User: The target is a phage protein, or possibly one domain of it, and the binder is a nanobody, numbered sequentially along its chain.

Target: MTAAVGFPDAEQVAENLLADLGYACKWLPDDLEANLPVLLVTRIGGTDDGVTDRAEVQVDVWHVDRPQAWALASKVRDRINVLASGGDVAGVWVDHARVLVAGQQIPTENPDDRRVVQTVRIDMRPPL

Starting nanobody: EVQLVESGGGLVQAGGSLRLSCVASGITVSENRLAWYRQPPGNERDWVATINKYGTNYADSVKGRFTVSRDNAKNTLYLQMNSLEPEDTATYYCWDFDNRIWGQGTLVTVSS

A model of the two together, with the target as the first chain:
Amino acid sequence: MTAAVGFPDAEQVAENLLADLGYACKWLPDDLEANLPVLLVTRIGGTDDGVTDRAEVQVDVWHVDRPQAWALASKVRDRINVLASGGDVAGVWVDHARVLVAGQQIPTENPDDRRVVQTVRIDMRPPL
Amino acid sequence: EVQLVESGGGLVQAGGSLRLSCVASGITVSENRLAWYRQPPGNERDWVATINKYGTNYADSVKGRFTVSRDNAKNTLYLQMNSLEPEDTATYYCWDFDNRIWGQGTLVTVSS
């Protein structure tokens, strides 16, 4: 039981792409408040056609207050848009990236909701 | 080897002020995610404040009274504690999230 060889790890690519914007991670830290701002990357879908993996990655951001959470979400969108015509992320070539679902806040009972969620698409091929 | 050494604890009357220091070695305080925690007698450690390269954040119970800062030249983390209350009595610890290392702690006692 080995992982499929060939395609880069979309969550690792997203984590590397966003690492300078805050604490980018693939699982939440035990003490979320103590680690703000946080960016959680989670592959939630996407398919490959044997040539290109078209990964769908959810990006959750948390910041210390609502305006800064939205500002951070905007920085994520801008970073993804840089890759619209392709680019390198820590040695992995991304063919294309775009935002699939723009920032939104999930309704909660918490009146101080500092989380913004986006879904992005990252297209990658196996390295040469 | 990573080490964190706290100092500056002591006895202070309610309403007073105290500054704690955490001298780091083996890391660079400007780059690491660093925090102050405190452990009241007989209780679990509670988060107090965090400083990282993106800013600072505070527990609600200390907002407006405590300020975390750092001196990069001295590789030292500070906690300025003002308007101290008896409920602030605890052993205060410096914590590095990236290396998962605690200091040995410094005791703060706030008397009525």

Where is the site?

Advisor: It centers on the target's Ala19 to Tyr23 and Asp31 to Pro37, mostly loop and helix, with Val64 nearby. These structures and all effects on binding are computational judgments from a model of the interface, not measurements.

The binder's Arg33, in CDR1, rests against target Tyr23 and hydrogen-bonds to Asn35. From the framework, Tyr37 bonds to target Asp31, while Trp47 lies against target Glu33 and Ala34. In CDR2, Thr50, Asn52 and Asn57 bond to the backbone of target Ala34, Leu36 and Glu33 respectively. CDR2's Tyr54 and CDR3's Phe97 add aromatic contacts.

User: Starting from that binder as the current lead, does Phe97 to Asn help or hurt?

Advisor: It is predicted to hurt badly. Phe97 lies against target Ala34 and Asn35, and with Asn the model finds no reliable binding pose. A small polar amide probably cannot replace the ring's nonpolar surface.

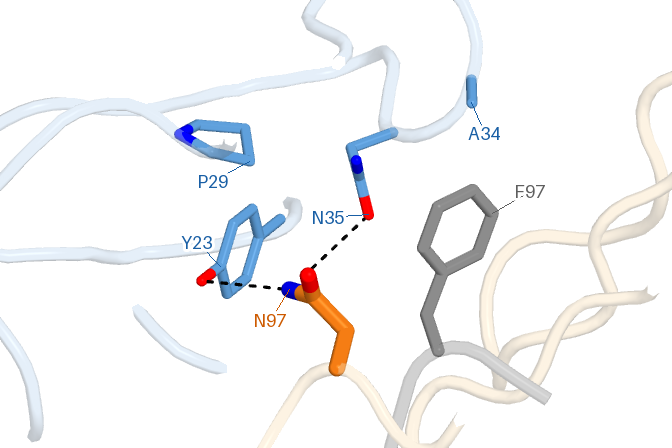
Phe97 to Asn near target Ala34 and Asn35, with the old side chain gray, the new one orange and target residues blue. Throughout, dashed lines are the polar contacts of just the one model drawn; some don't hold up in repeat predictions, and the text doesn't count them.

User: Give me a call on Tyr54 to Gly: keep, cut, or indifferent?

Advisor: Cut; predicted binding worsens sharply. Tyr54 covers target Asp20, Leu21, Gly22 and Pro37 and hydrogen-bonds to the backbone of Ala19, Asp20 and Gly22. Gly removes the whole side chain, which likely explains why the pose becomes uncertain.

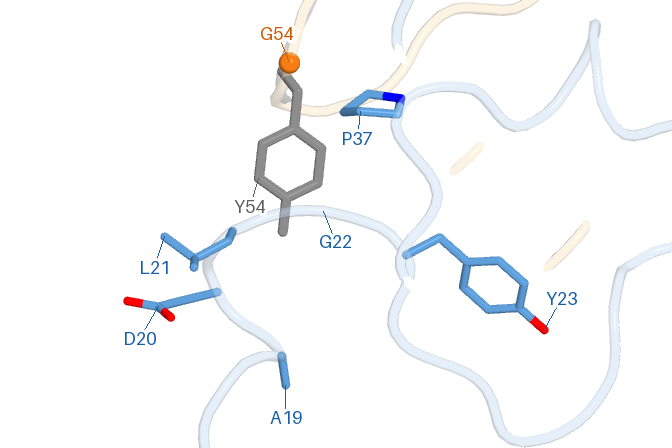
Tyr54 to Gly, overlaid on the earlier pose, near target Ala19 to Tyr23 and Pro37.

User: Is Phe97 to Trp an upgrade over the current lead?

Advisor: No, it's a predicted downgrade, with no dependable pose. Trp is still aromatic, but its double ring may be too bulky for the space beside target Ala34 and Asn35.

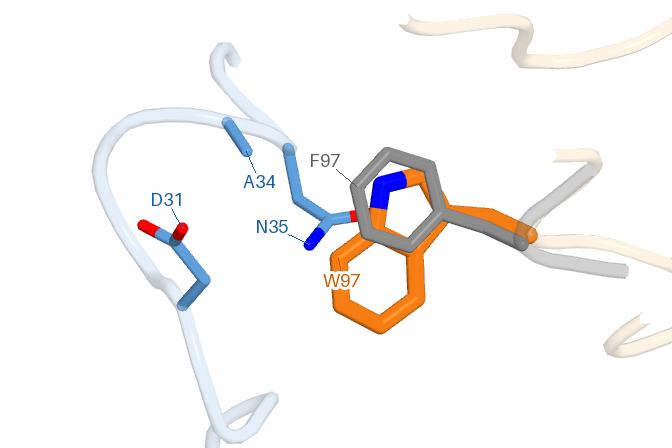
Phe97 to Trp near target Asp31, Ala34 and Asn35.

User: What would you anticipate from Phe97 to Met?

Advisor: A decline in predicted binding, again without a settled pose. Met is hydrophobic but flexible, so the contact with target Ala34 and Asn35 may depend on Phe's flat, rigid shape.

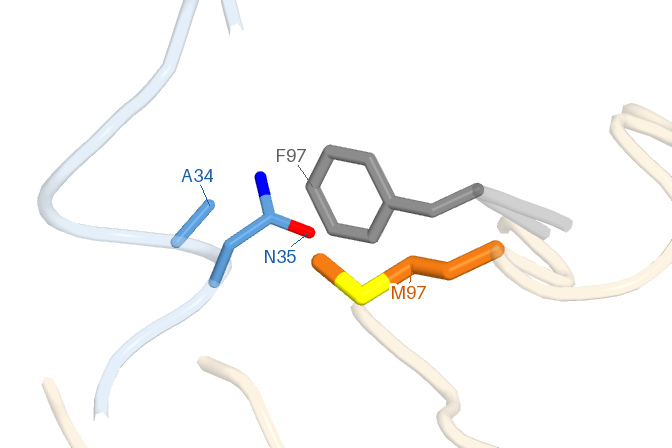
Phe97 to Met beside target Ala34 and Asn35.

User: Identify the impact of Asn32 to Ser, Tyr54 to Phe and Arg100 to Gly together.

Advisor: Predicted binding strength increases, and this becomes the current lead. Phe54 gives up Tyr's backbone hydrogen bonds but still covers target Asp20, Leu21, Gly22 and Pro37, suggesting that the ring matters more than the hydroxyl. Positions 32 in CDR1 and 100 in CDR3 make no lasting target contact before or after. The contacts don't explain the gain, and no single substitution can take credit.

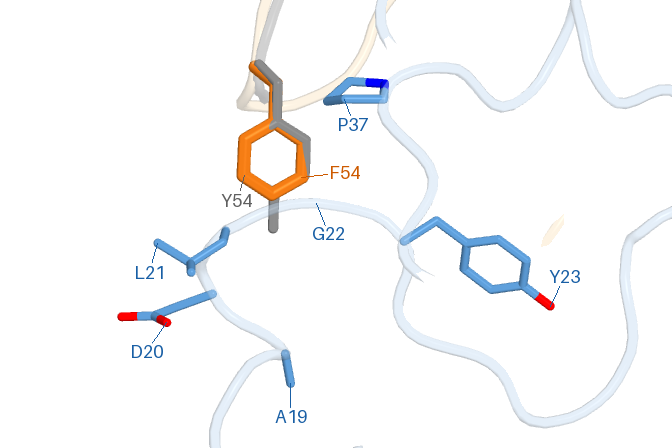
Tyr54 to Phe near target Ala19 to Tyr23 and Pro37.

User: Verdict on Thr50 to Ser?

Advisor: Beneficial in the prediction, so Ser50 joins the current lead. Like Thr, it touches target Ala34 and bonds to its backbone. Meanwhile, the binder's Asn57 switches its backbone partner from target Glu33 to Leu36. Losing a methyl group may let CDR2 settle differently against the target.

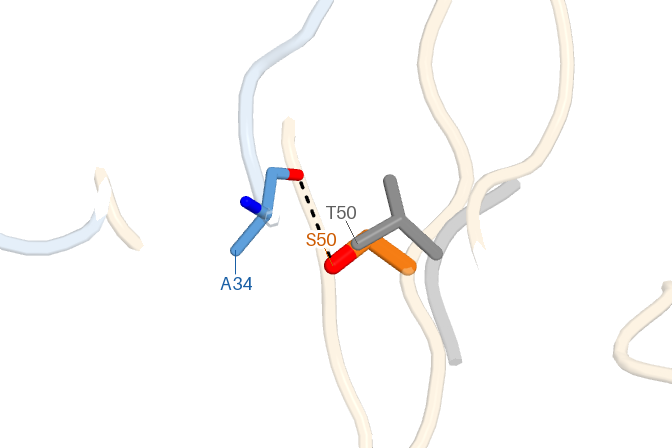
Thr50 to Ser beside target Ala34.

User: Do Arg33 to Gln, Phe54 to Tyr and Asn57 to Asp together help or hurt?

Advisor: They hurt predicted binding greatly, and no clear pose emerges. Gln shortens the side chain that reaches target Tyr23 and Asn35, and Asp cannot donate a side-chain hydrogen bond to target Leu36 as Asn can. Tyr54 allows a pose in the starting design, so the other two are likelier culprits.

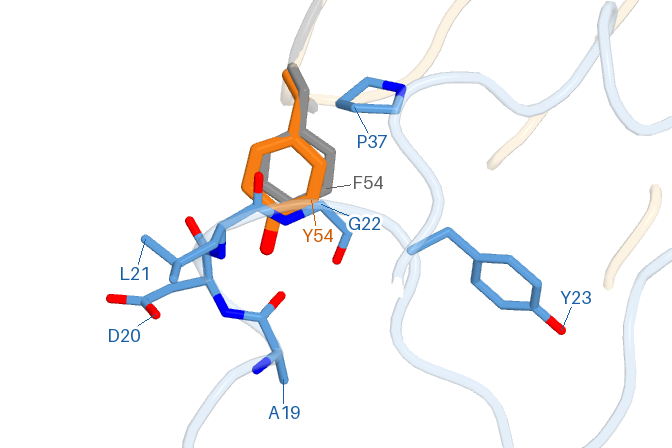
Phe54 to Tyr, overlaid on the earlier pose, near target Ala19 to Tyr23 and Pro37.

User: Keep, cut, or indifferent on Arg33 to Ile, Ser50 to Thr and Asn52 to Ser?

Advisor: Cut; modelled binding is far worse and the pose is unresolved. Ile cannot reproduce Arg's hydrogen bond to target Asn35, Ser52 may fall short of target Leu36, and Thr50 undoes the earlier gain beside target Ala34. Their shares of the loss can't be separated.

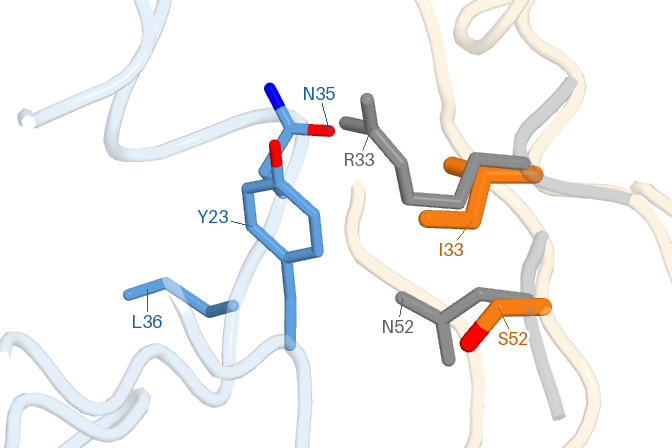
Arg33 to Ile and Asn52 to Ser, overlaid on the earlier pose, near target Tyr23, Asn35 and Leu36.

User: Is Phe97 to Leu an upgrade?

Advisor: No, it's a predicted downgrade, though the complex keeps a defined pose. In the current lead Phe97 rests on target Asn35, whereas Leu touches Ala34 instead. The binder's Asn57 also trades its bond to target Leu36 for one to Glu33 and meets Val64. Leu seems to supply nonpolar bulk without the ring's fit.

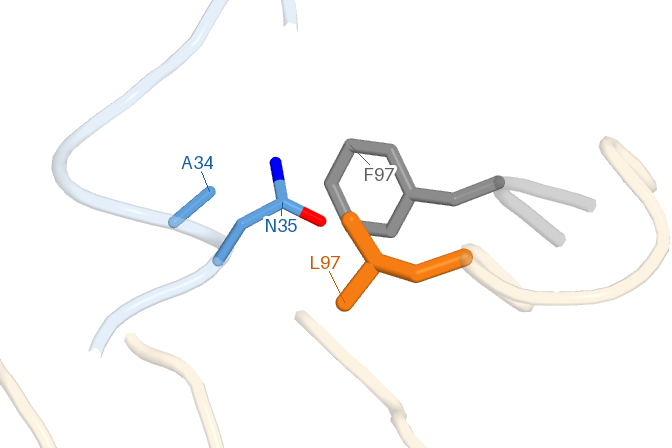
Phe97 to Leu beside target Ala34 and Asn35.

User: What would you anticipate from Ser50 to Thr, Phe54 to Leu and Phe97 to His?

Advisor: A steep predicted decline, with no trustworthy pose. Leu54 offers less flat surface to target Asp20 through Gly22 and Pro37, His97 brings a smaller, more polar ring to target Asn35, and Thr50 restores the methyl near target Ala34. Any of them could contribute.

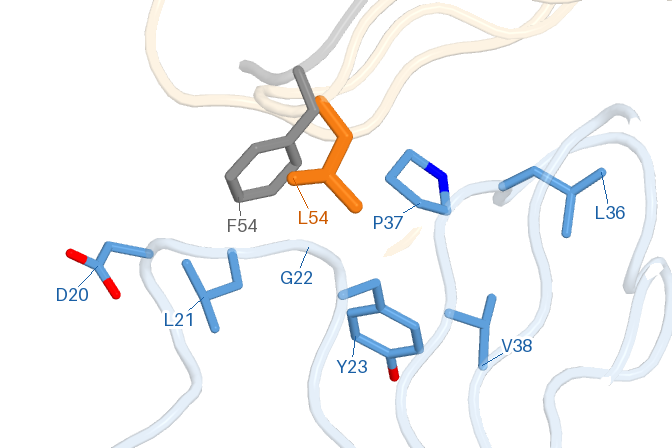
Phe54 to Leu, overlaid on the earlier pose, near target Asp20 to Tyr23 and Leu36 to Val38.

User: Identify the impact of Phe54 to Trp.

Advisor: Computed binding strength increases, and Trp54 enters the current lead. It keeps Phe's contacts with target Asp20, Leu21, Gly22 and Pro37, extends to Tyr23, and adds a hydrogen bond to the Asp20 backbone. The indole plausibly suits this patch by combining a broad face with an NH donor.

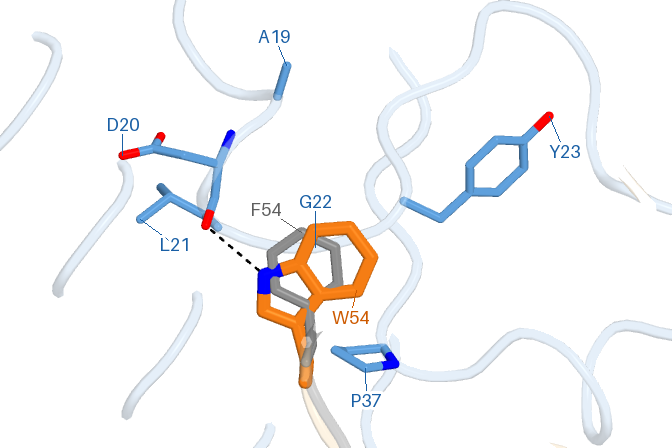
Phe54 to Trp near target Ala19 to Tyr23 and Pro37.

User: Verdict on Asn57 to Asp?

Advisor: Strongly detrimental in the model, which no longer places the binder reliably. Asn57 bonds to the backbone of target Leu36. Asp has nearly the same shape, so the likely trouble is losing the amide donor and putting a negative charge near backbone oxygens and target Glu33.

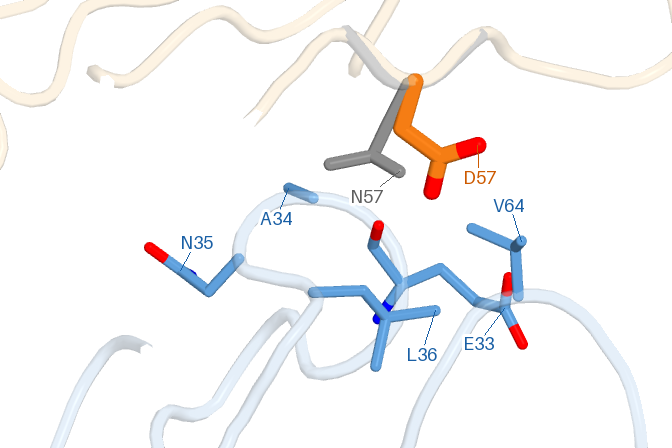
Asn57 to Asp, overlaid on the earlier pose, near target Glu33 to Leu36 and Val64.

User: Do Ser50 to Thr, Trp54 to Phe and Gly100 to Arg help or hurt?

Advisor: They are predicted to hurt a lot, although a pose remains. Phe54 loses the contact with target Tyr23 and the bond to Asp20. Thr50 still holds target Ala34, which the binder's Phe97 now touches too, but Asn57 moves from target Leu36 to Glu33 and Val64. Arg100, like Gly, makes no steady contact. Reversing two separately favorable substitutions probably accounts for much of the drop.

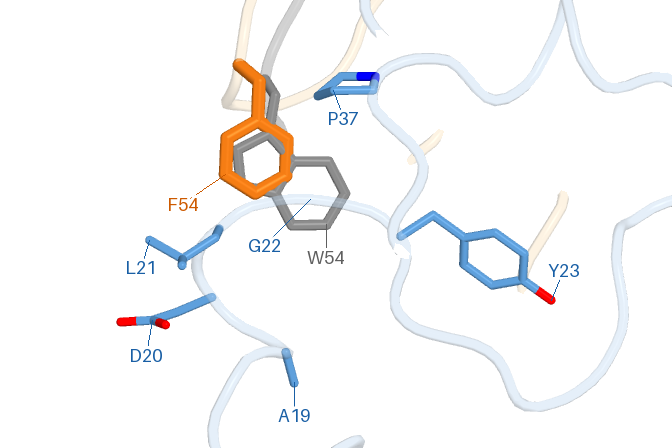
Trp54 to Phe near target Ala19 to Tyr23 and Pro37.

User: Your call on Trp54 to Arg: keep, cut, or indifferent?

Advisor: Cut; predicted binding falls steeply, leaving no convincing pose. Target Asp20 might look like a salt-bridge partner, but Trp bonds to its backbone. A flexible, charged chain probably cannot replace the broad ring over target Leu21, Gly22, Tyr23 and Pro37.

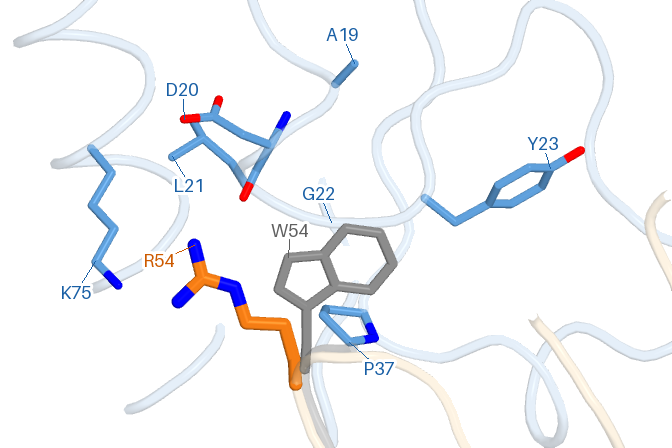
Trp54 to Arg, overlaid on the earlier pose, near target Ala19 to Tyr23, Pro37 and Lys75.

User: Are Arg33 to Gln, Asn52 to Gly and Trp54 to Asp an upgrade?

Advisor: No, they're a major predicted downgrade, with the pose in doubt. Gln33 has less reach toward target Tyr23 and Asn35, Gly52 has no side chain to offer target Leu36, and Asp54 replaces the ring with an acid beside target Asp20. This step can't show which matters most.

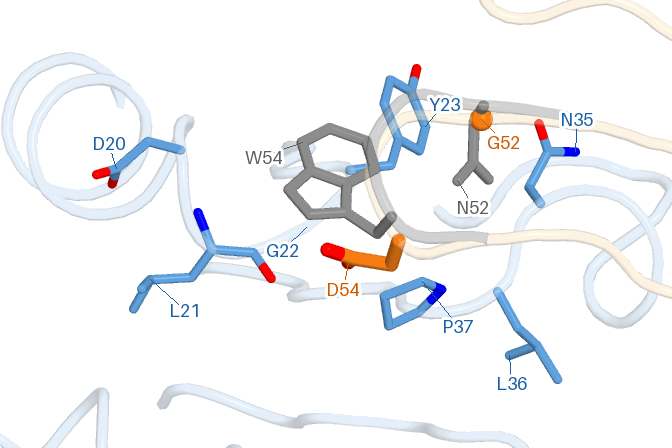
Trp54 to Asp and Asn52 to Gly, overlaid on the earlier pose, near target Asp20 to Tyr23 and Asn35 to Pro37.

User: What would you anticipate from Ser50 to Thr, Trp54 to Tyr and Gly100 to Lys?

Advisor: A large decline in modelled binding, with a pose preserved. Tyr54 bonds to the backbone of target Ala19 and Gly22 instead of Asp20 and loses Tyr23. Thr50 keeps target Ala34, the binder's Phe97 gains it, and Lys100 stays unengaged. As in the other resolved designs with Thr50, Asn57 bonds to target Glu33 rather than Leu36. More hydrogen bonds at position 54 need not mean a better design.

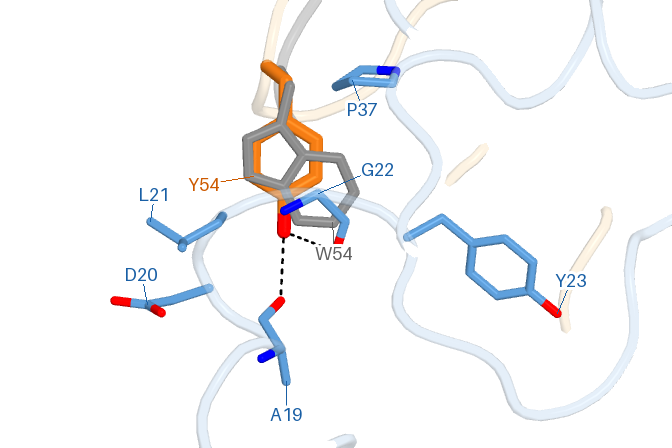
Trp54 to Tyr near target Ala19 to Tyr23 and Pro37.

User: Identify the impact of Arg33 to Glu.

Advisor: Predicted binding strength decreases sharply, and no firm pose is found. Arg lies along target Tyr23 and bonds to Asn35. Glu is shorter, lacks Arg's donors and brings negative charge to an already acidic site, any of which could explain the loss.

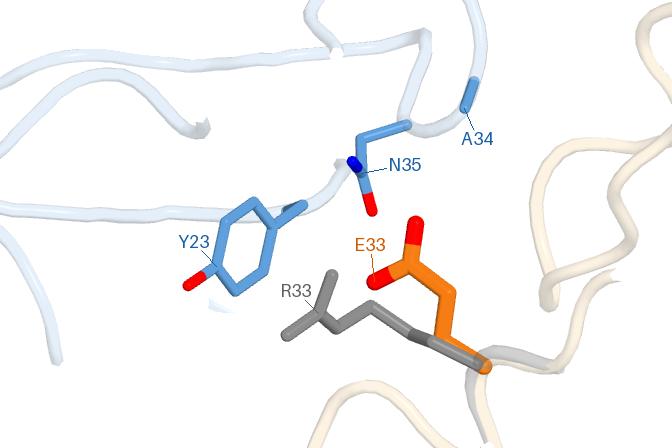
Arg33 to Glu, overlaid on the earlier pose, near target Tyr23, Ala34 and Asn35.

User: Verdict on Arg33 to Trp, Ser50 to Met and Trp54 to His?

Advisor: Highly detrimental by prediction, with no credible pose. Trp33 may fit poorly between target Tyr23 and Asn35, Met50 swaps a hydroxyl for bulk at target Ala34, and His54 can cover less of the patch around target Leu21 and Pro37. None is tested alone.

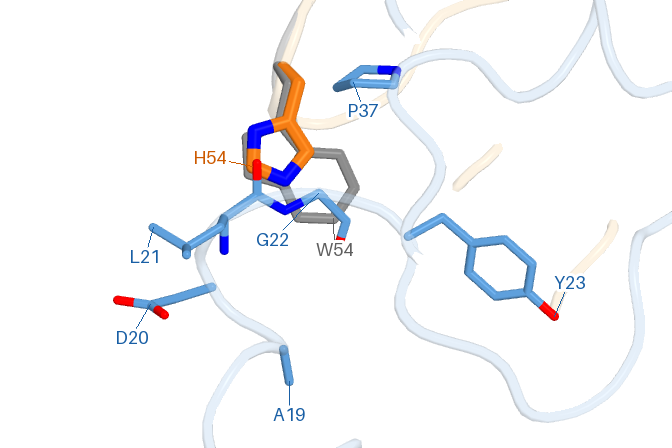
Trp54 to His, overlaid on the earlier pose, near target Ala19 to Tyr23 and Pro37.

User: Do Asn52 to Thr, Asn57 to Glu and Phe97 to Val help or hurt?

Advisor: They hurt predicted binding severely, and the binder's placement becomes unclear. Both Asn residues that bond to the target's Leu36 backbone are replaced, one by an acid, and Val removes the ring against target Asn35. The losses may compound.

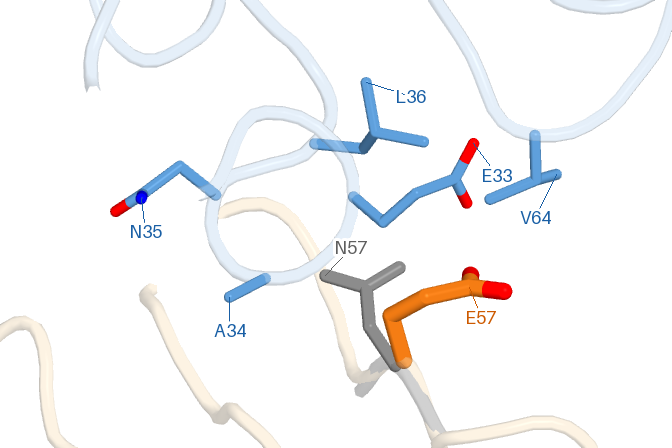
Asn57 to Glu, overlaid on the earlier pose, near target Glu33 to Leu36 and Val64.

User: Which design comes out best, and what does this target want?

Advisor: The best carries Asn32 to Ser, Thr50 to Ser, Tyr54 to Trp and Arg100 to Gly. Its predicted binding is far better than the start's, with a confidently modelled interface.

Final nanobody: EVQLVESGGGLVQAGGSLRLSCVASGITVSESRLAWYRQPPGNERDWVASINKWGTNYADSVKGRFTVSRDNAKNTLYLQMNSLEPEDTATYYCWDFDNGIWGQGTLVTVSS

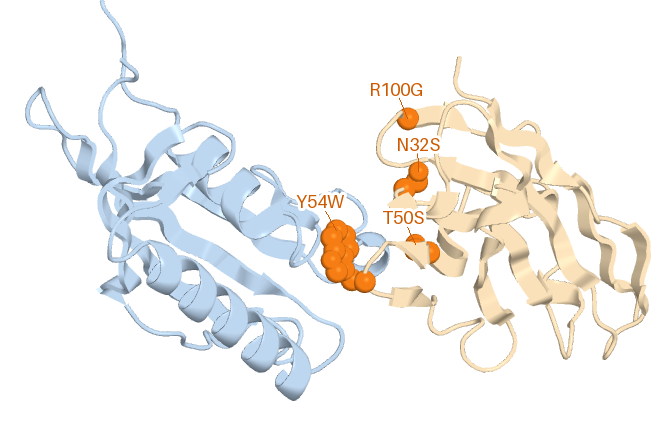
The whole final complex, with the target pale blue, the binder pale orange and side chains that differ from the start as orange spheres.

The predictions favor a broad aromatic at binder position 54, best of all Trp, covering target Asp20 to Tyr23 and Pro37. At 97 they favor Phe against target Asn35, over larger, aliphatic or polar replacements. They also favor a small hydroxyl, Ser, at 50 beside target Ala34, Arg33 reaching target Tyr23 and Asn35, and neutral amides at 52 and 57 for the target's Leu36 backbone, though 52 is only changed in combinations.

The binder's Tyr37 and Trp47 contribute contacts but are never varied, while Ser32 and Gly100 have no isolated effect. The predictions argue against acids at 33 or 57, against stripping the ring from 54 or replacing it with a charged chain, and against extra bulk at 50.